# Mutating a minibinder against a Hymenobacter VbhA domain

The surface this binder covers is mostly helical, with nonpolar side chains set among polar ones. It belongs to an antitoxin VbhA domain-containing protein from Hymenobacter.

Target sequence: MNTSHFNHMPQSLNDNQRQDWLRRQRTAENTLAIQAMGGTEANEETLHHFQRYVTGEITLAQAIAQVREQMAQEHAAFRQYLNRSSLT

Starting minibinder, 91 residues: MSELDKRLLKEFKKLGEKFDNYEDFVAYVIRNLSPFLSDDAIAVILMEINEKVKKSDDPIKKAAEVFADWFSLLSDEKKEKVIKILEKLTS

Folding the sequences together gives this model.
């Protein structure tokens, strides 16, 4: 039986907020399951990112943008990075 | 789009054709190519794939496109290494 690694959903959420929380939690749980099939385990830092997504602290688009920028800086995809970002 | 980026997409699509479902394809890619990705990248790529396949008529093809787009951020040296690995996995 898999144990949840995420914070409990707050009781103060309205119906729409609750549905959004549960949707994000299901996505994160499915992602963890696929990651385990790939032979890796989520470390605490990765679980923290999933937690922020589930709570709604960040959107998926924001998380993607942050990690893409970090990756582009580390791997010298400089021209492609400039073409994808108009925020210079 | 660079020639290496076109080859990445081609090879990911070709690899995906060997699978019956996107979960097995994605797990296989992570198993073989995770050394090229940070743990944060692995997490967000998987979340992106899971969200996008819900809206796709061809989940495996969509997953291949997402992988190719992420791997296109690597240096050319690393892209060439990834392509060589993909070619071996699809041969």

Every structure and outcome here is computed, with no assay behind it. Each mutant is made from and compared with the current lead, initially the starting design. All mutations are in the binder.

## L74S

Problem: Loop residue L74 rests against target M71 and H75. Does L74S disrupt association?

Solution: Yes, predicted association is severely disrupted, and the mutant cannot be placed reliably on the target. Serine may be too small and polar to cover M71.

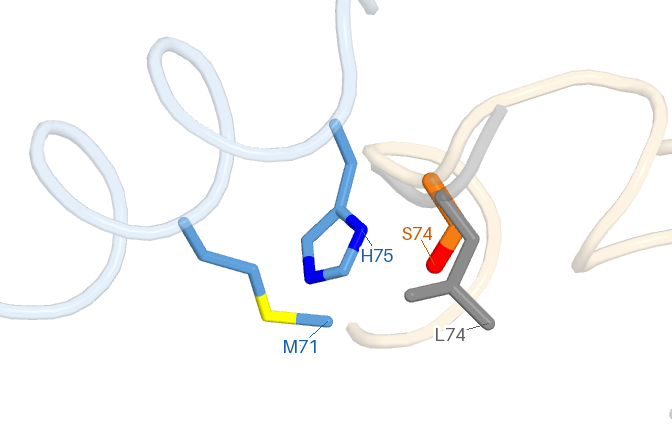
L74S overlaid on the starting pose near M71 and H75, with the old side chain gray, the new one orange and target residues blue. Each close-up shows one of several predicted models, with close polar atoms joined by dashes; the description keeps to bonds found in a majority of the models.

## S34N and E48I

Problem: S34 in helix 2 has no lasting target contact, while E48 in helix 3 touches target I64. Do S34N and E48I improve binding, or are they a liability?

Solution: They are a large predicted liability. No dependable binding arrangement emerges, so contacts cannot explain the loss or single out either mutation.

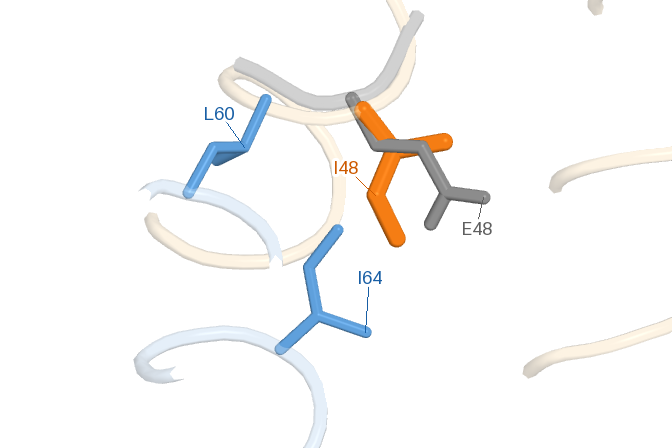
E48I overlaid on the starting pose beside target L60 and I64.

## I42S and E48V

Problem: In helix 3, I42 meets target Q35 and E48 meets target I64. Is pairing I42S with E48V enhancing, neutral or detrimental?

Solution: Strongly detrimental to predicted affinity, leaving the binder's placement uncertain. Both this mutant and the previous one put a beta-branched residue at 48, which may suit the helix poorly, but neither isolates that change.

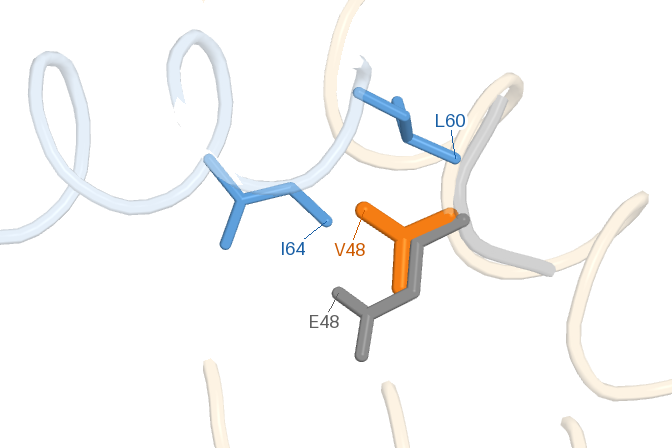
E48V overlaid on the starting pose beside target L60 and I64.

## D39N

Problem: D39, early in helix 3, only grazes target N43 and T46. What is the binding outcome of D39N?

Solution: Improved binding is predicted, and this becomes the current lead. N39 hydrogen-bonds to target T46 and the backbone of E41 and N43, nestling against A42 and N43. Binder R31 also gains a hydrogen bond to the target's M37 backbone. Unlike aspartate, asparagine's side chain donates as well as accepts hydrogen bonds, which probably suits this target loop.

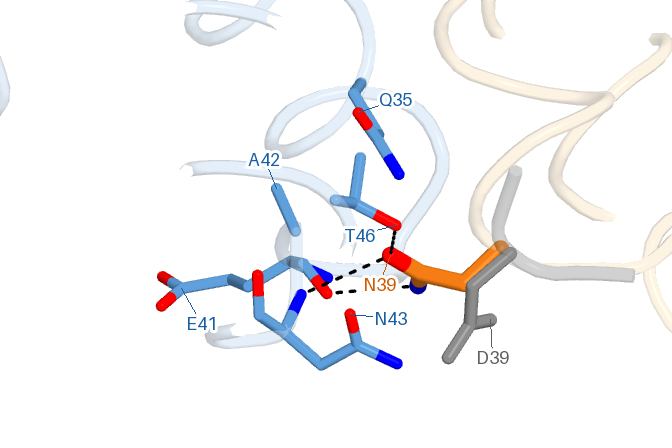
D39N among target Q35, E41, A42, N43 and T46.

## L74K

Problem: In the current lead, L74 touches target M71. What is the expected effect of L74K?

Solution: Essentially none, so leucine stays. K74 also lies against M71, its long carbon chain perhaps standing in for leucine.

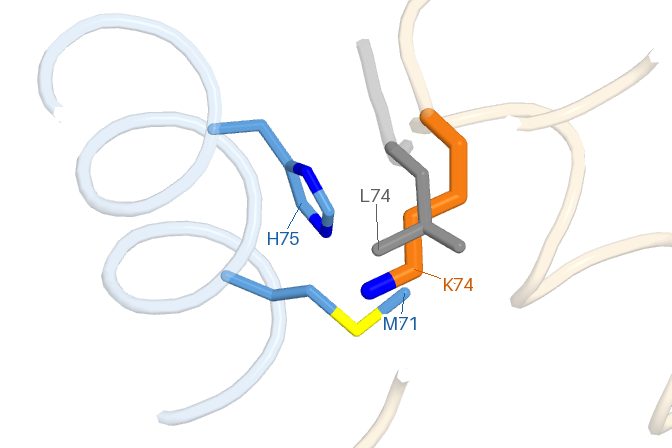
L74K beside target M71 and H75.

## E23D and L46F

Problem: E23 in helix 2 touches target I34, and L46 in helix 3 sits against target T31, I34 and Q35. Does E23D with L46F retain, exceed or fall short of the current lead's binding?

Solution: It is predicted to fall far short. D23 hardly reaches I34, while F46 keeps leucine's neighbours. Binder D40 gains contact with target V67, and binder E51 loses its packing against target T27. The shorter acid, crowding by the ring, or both could be responsible.

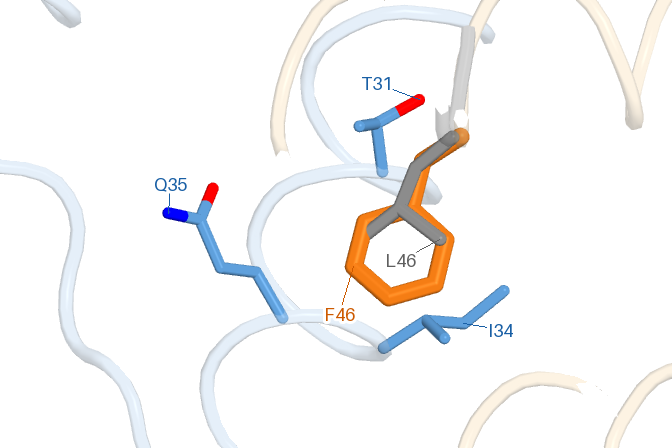
L46F against target T31, I34 and Q35.

## E77D

Problem: E77 in helix 5 makes no consistent target contact. Does E77D disrupt association?

Solution: No, modelled association is about the same, and E77 stays. Aspartate also fails to engage the target, which likely explains the indifference.

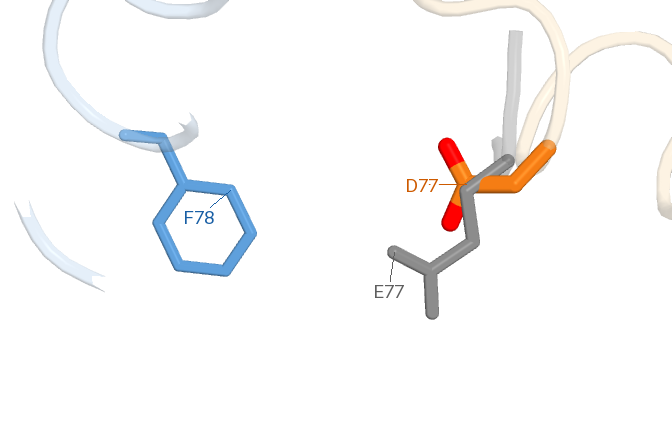
E77D shown with target F78.

## E77N

Problem: E77N removes the charge from the same unengaged position. Does it improve binding, or is it a liability?

Solution: Neither; it is predicted to be neutral and is not kept. N77 finds no regular partner, suggesting that charge matters little here.

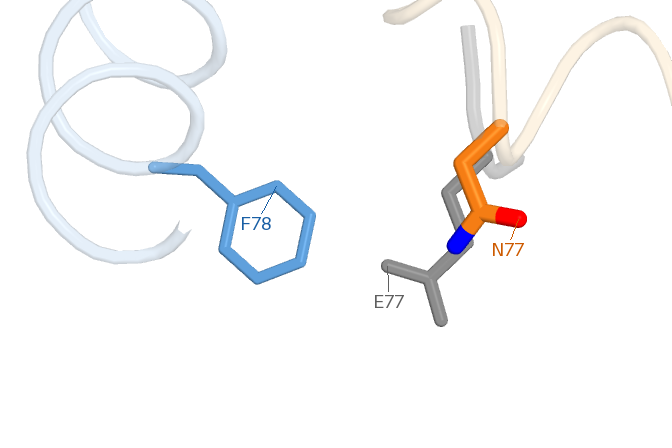
E77N shown with target F78.

## N50I

Problem: N50 in helix 3 hydrogen-bonds to target T31. Is N50I enhancing, neutral or detrimental?

Solution: Enhancing, by prediction, and it joins the current lead. I50 lies against target N30, T31 and I34, and binder M47 gains contact with target T27. Covering threonine's methyl group and the nearby isoleucine seems worth more than the lost hydrogen bond.

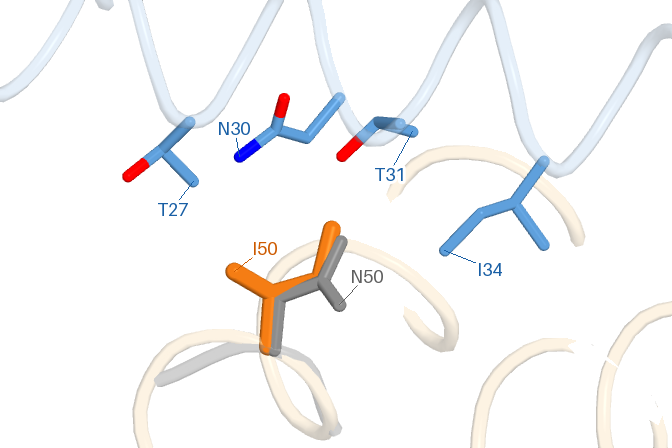
N50I beside target T27, N30, T31 and I34.

## L46I

Problem: One helical turn away, L46 contacts target T31, I34 and Q35. How does binding fare with L46I?

Solution: Computed binding improves, and the mutation is kept. I46 has the same partners, while binder M47 loses contact with target T27. The contacts do not explain the gain, though isoleucine's shape may fit more snugly.

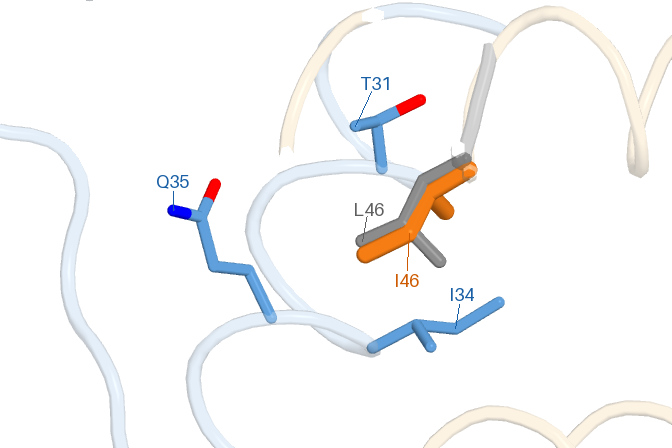
L46I against target T31, I34 and Q35.

## L74P

Problem: L74 still leans on target M71. What should we expect from L74P?

Solution: No appreciable change in binding is expected, and the current lead stands. Proline preserves the M71 contact, as lysine does. Some hydrocarbon here may be enough, although the contrasting serine result comes from a weaker parent design.

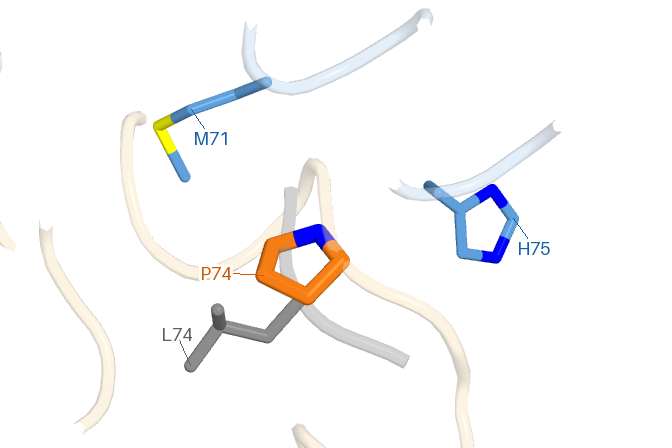
L74P beside target M71 and H75.

## A43H

Problem: A43 in helix 3 touches target F50. Does A43H retain, exceed or fall short of the current lead's binding?

Solution: It falls short in the prediction. H43 keeps F50, adds target T31, L32 and T46, and hydrogen-bonds to Q35. Extra contacts need not mean a better fit: the ring probably crowds a space suited to alanine.

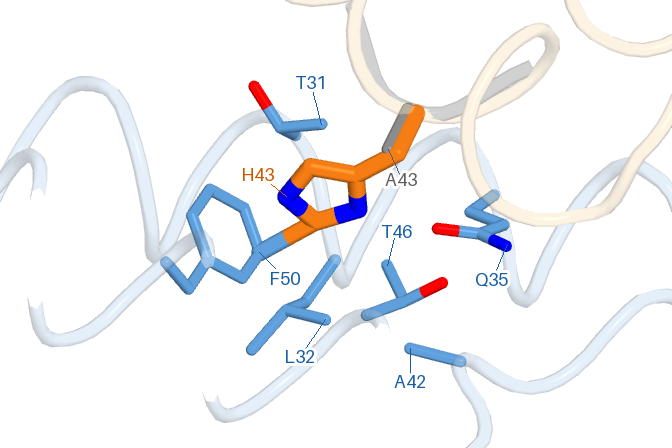
A43H among target T31, L32, Q35, T46 and F50.

## D40Y and W70Y

Problem: D40 in helix 3 hydrogen-bonds to target T46 and lies near the similarly charged E45. W70 in helix 4 covers target I64, V67, R68 and M71. Do D40Y and W70Y disrupt association?

Solution: No, predicted association is promoted, and both enter the current lead. Y40 lies against target T46, H49, F50 and V67, hydrogen-bonding to Q66 and, through its own backbone, to T46. Y70 keeps only R68. The backbone of binder N39 gains a hydrogen bond to target Q35, and binder M47 regains target T27. Broader packing and relief of charge repulsion at 40 could explain the gain, but neither mutation is tested alone.

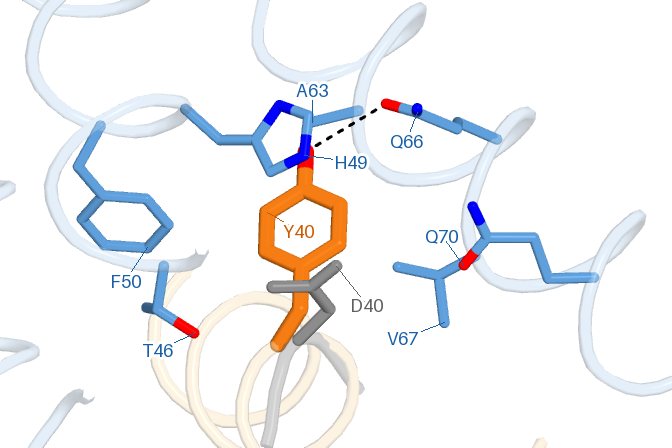
D40Y among target T46, H49, F50, Q66 and V67.

## N39Q

Problem: N39 hydrogen-bonds to target Q35, T46 and the E41 and N43 backbone. Does lengthening it with N39Q improve binding, or is it a liability?

Solution: It's a predicted liability. Q39 bonds only to Q35. Binder Y40 loses packing against target T46 and F50, and binder I42 leaves target T40, though binder Y70 gains target M71. The extra carbon likely pushes the amide out of register with the loop.

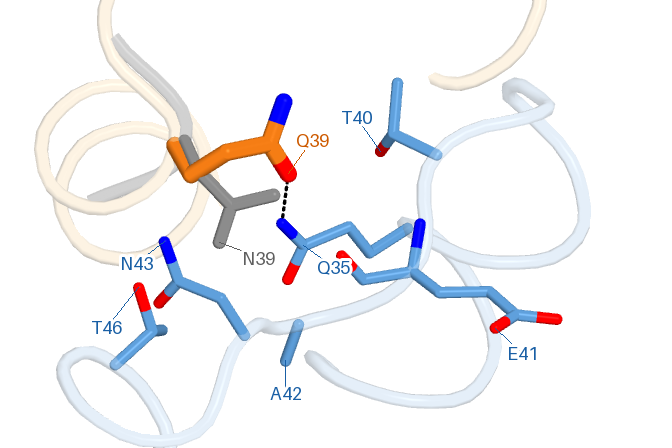
N39Q beside target Q35, T46 and the T40 to N43 loop.

## N39S

Problem: N39S shortens the side chain that grips the target loop and T46. Is it enhancing, neutral or detrimental?

Solution: Detrimental to modelled affinity. S39 still bonds to target T46 and the N43 backbone, but loses Q35, E41 and A42. Binder Y40 and I42 shed the same packing as with glutamine. A hydroxyl apparently cannot bridge the loop as the amide does.

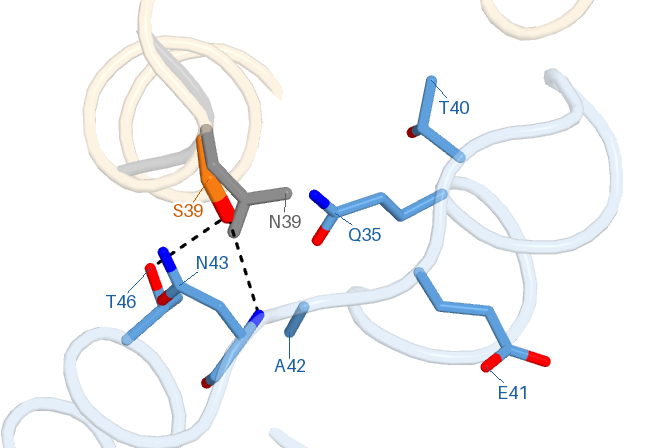
N39S beside target Q35, T46 and the T40 to N43 loop.

## M47L

Problem: M47 in helix 3 reaches target T27, A28, T31, F50, Y53 and L60. What is the binding outcome of M47L?

Solution: Predicted binding is about unchanged, and methionine stays. L47 gives up A28 and T31 but holds the rest, suggesting that either side chain adequately covers this hydrophobic patch.

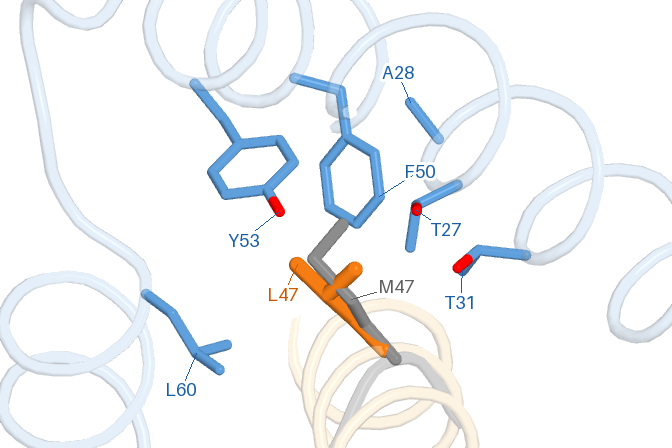
M47L among target T27, A28, T31, F50, Y53 and L60.

## N39T

Problem: N39T puts a branched side chain in place of the amide bonded to the target loop and T46. Does it retain, exceed or fall short of the current lead's binding?

Solution: It is computed to fall short. T39 still touches target A42 and N43 and keeps its backbone bond to Q35, but the other hydrogen bonds vanish. Binder Y40 loses its backbone bond to target T46 and its contact with F50. Threonine seems to fill the space without reproducing asparagine's bonding geometry.

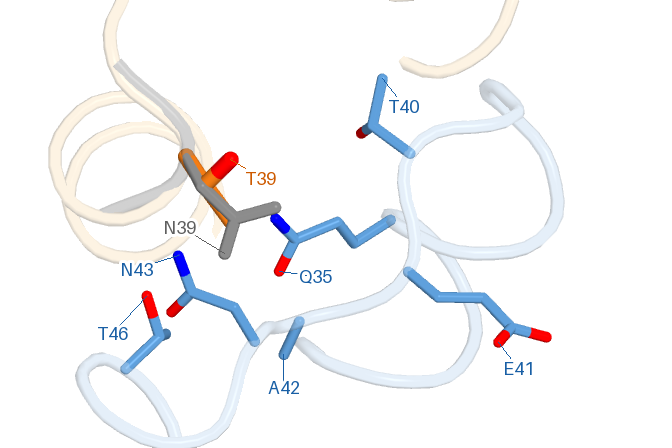
N39T beside target Q35, T46 and the T40 to N43 loop.

## D39N, D40Y, L46I, N50I and W70Y together

The best design in the series carries these five mutations and is predicted to bind far better than the start.

Final sequence: MSELDKRLLKEFKKLGEKFDNYEDFVAYVIRNLSPFLSNYAIAVIIMEIIEKVKKSDDPIKKAAEVFADYFSLLSDEKKEKVIKILEKLTS

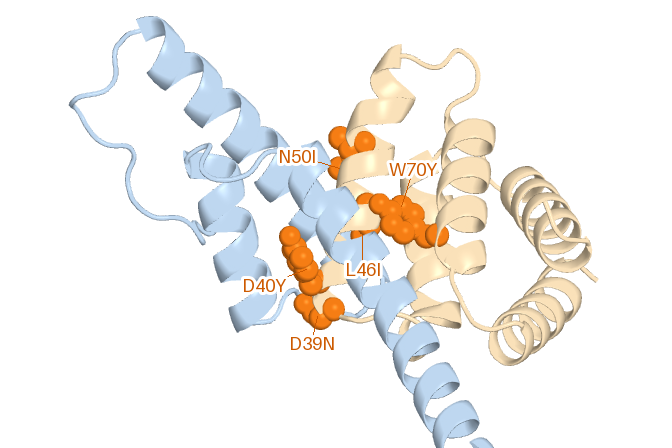
The final complex, with the target pale blue, the binder pale orange and side chains that differ from the start as orange spheres.

## What this target wants

Binder helix 3 carries most of the modelled interface. The predictions favor asparagine at 39 for bonding to the target's loop backbone, a small residue at 43 facing target F50, and isoleucines at 46 and 50 over target T31 and I34. Methionine or leucine serves at 47, against target F50, Y53 and L60. Tyrosines at 40 and 70 are favored as a pair. Around this core, binder helix 2 covers target I34, M37 and G38, and binder D69 forms a salt bridge with target R68.

Binder position 77 tolerates aspartate or asparagine, and 74 accepts side chains that keep contact with target M71. The predictions argue against serine at 74, histidine at 43, and aspartate, glutamine, serine or threonine at 39. They also strongly disfavor S34N with E48I, I42S with E48V, and E23D with L46F, though the blame within each pair remains unresolved.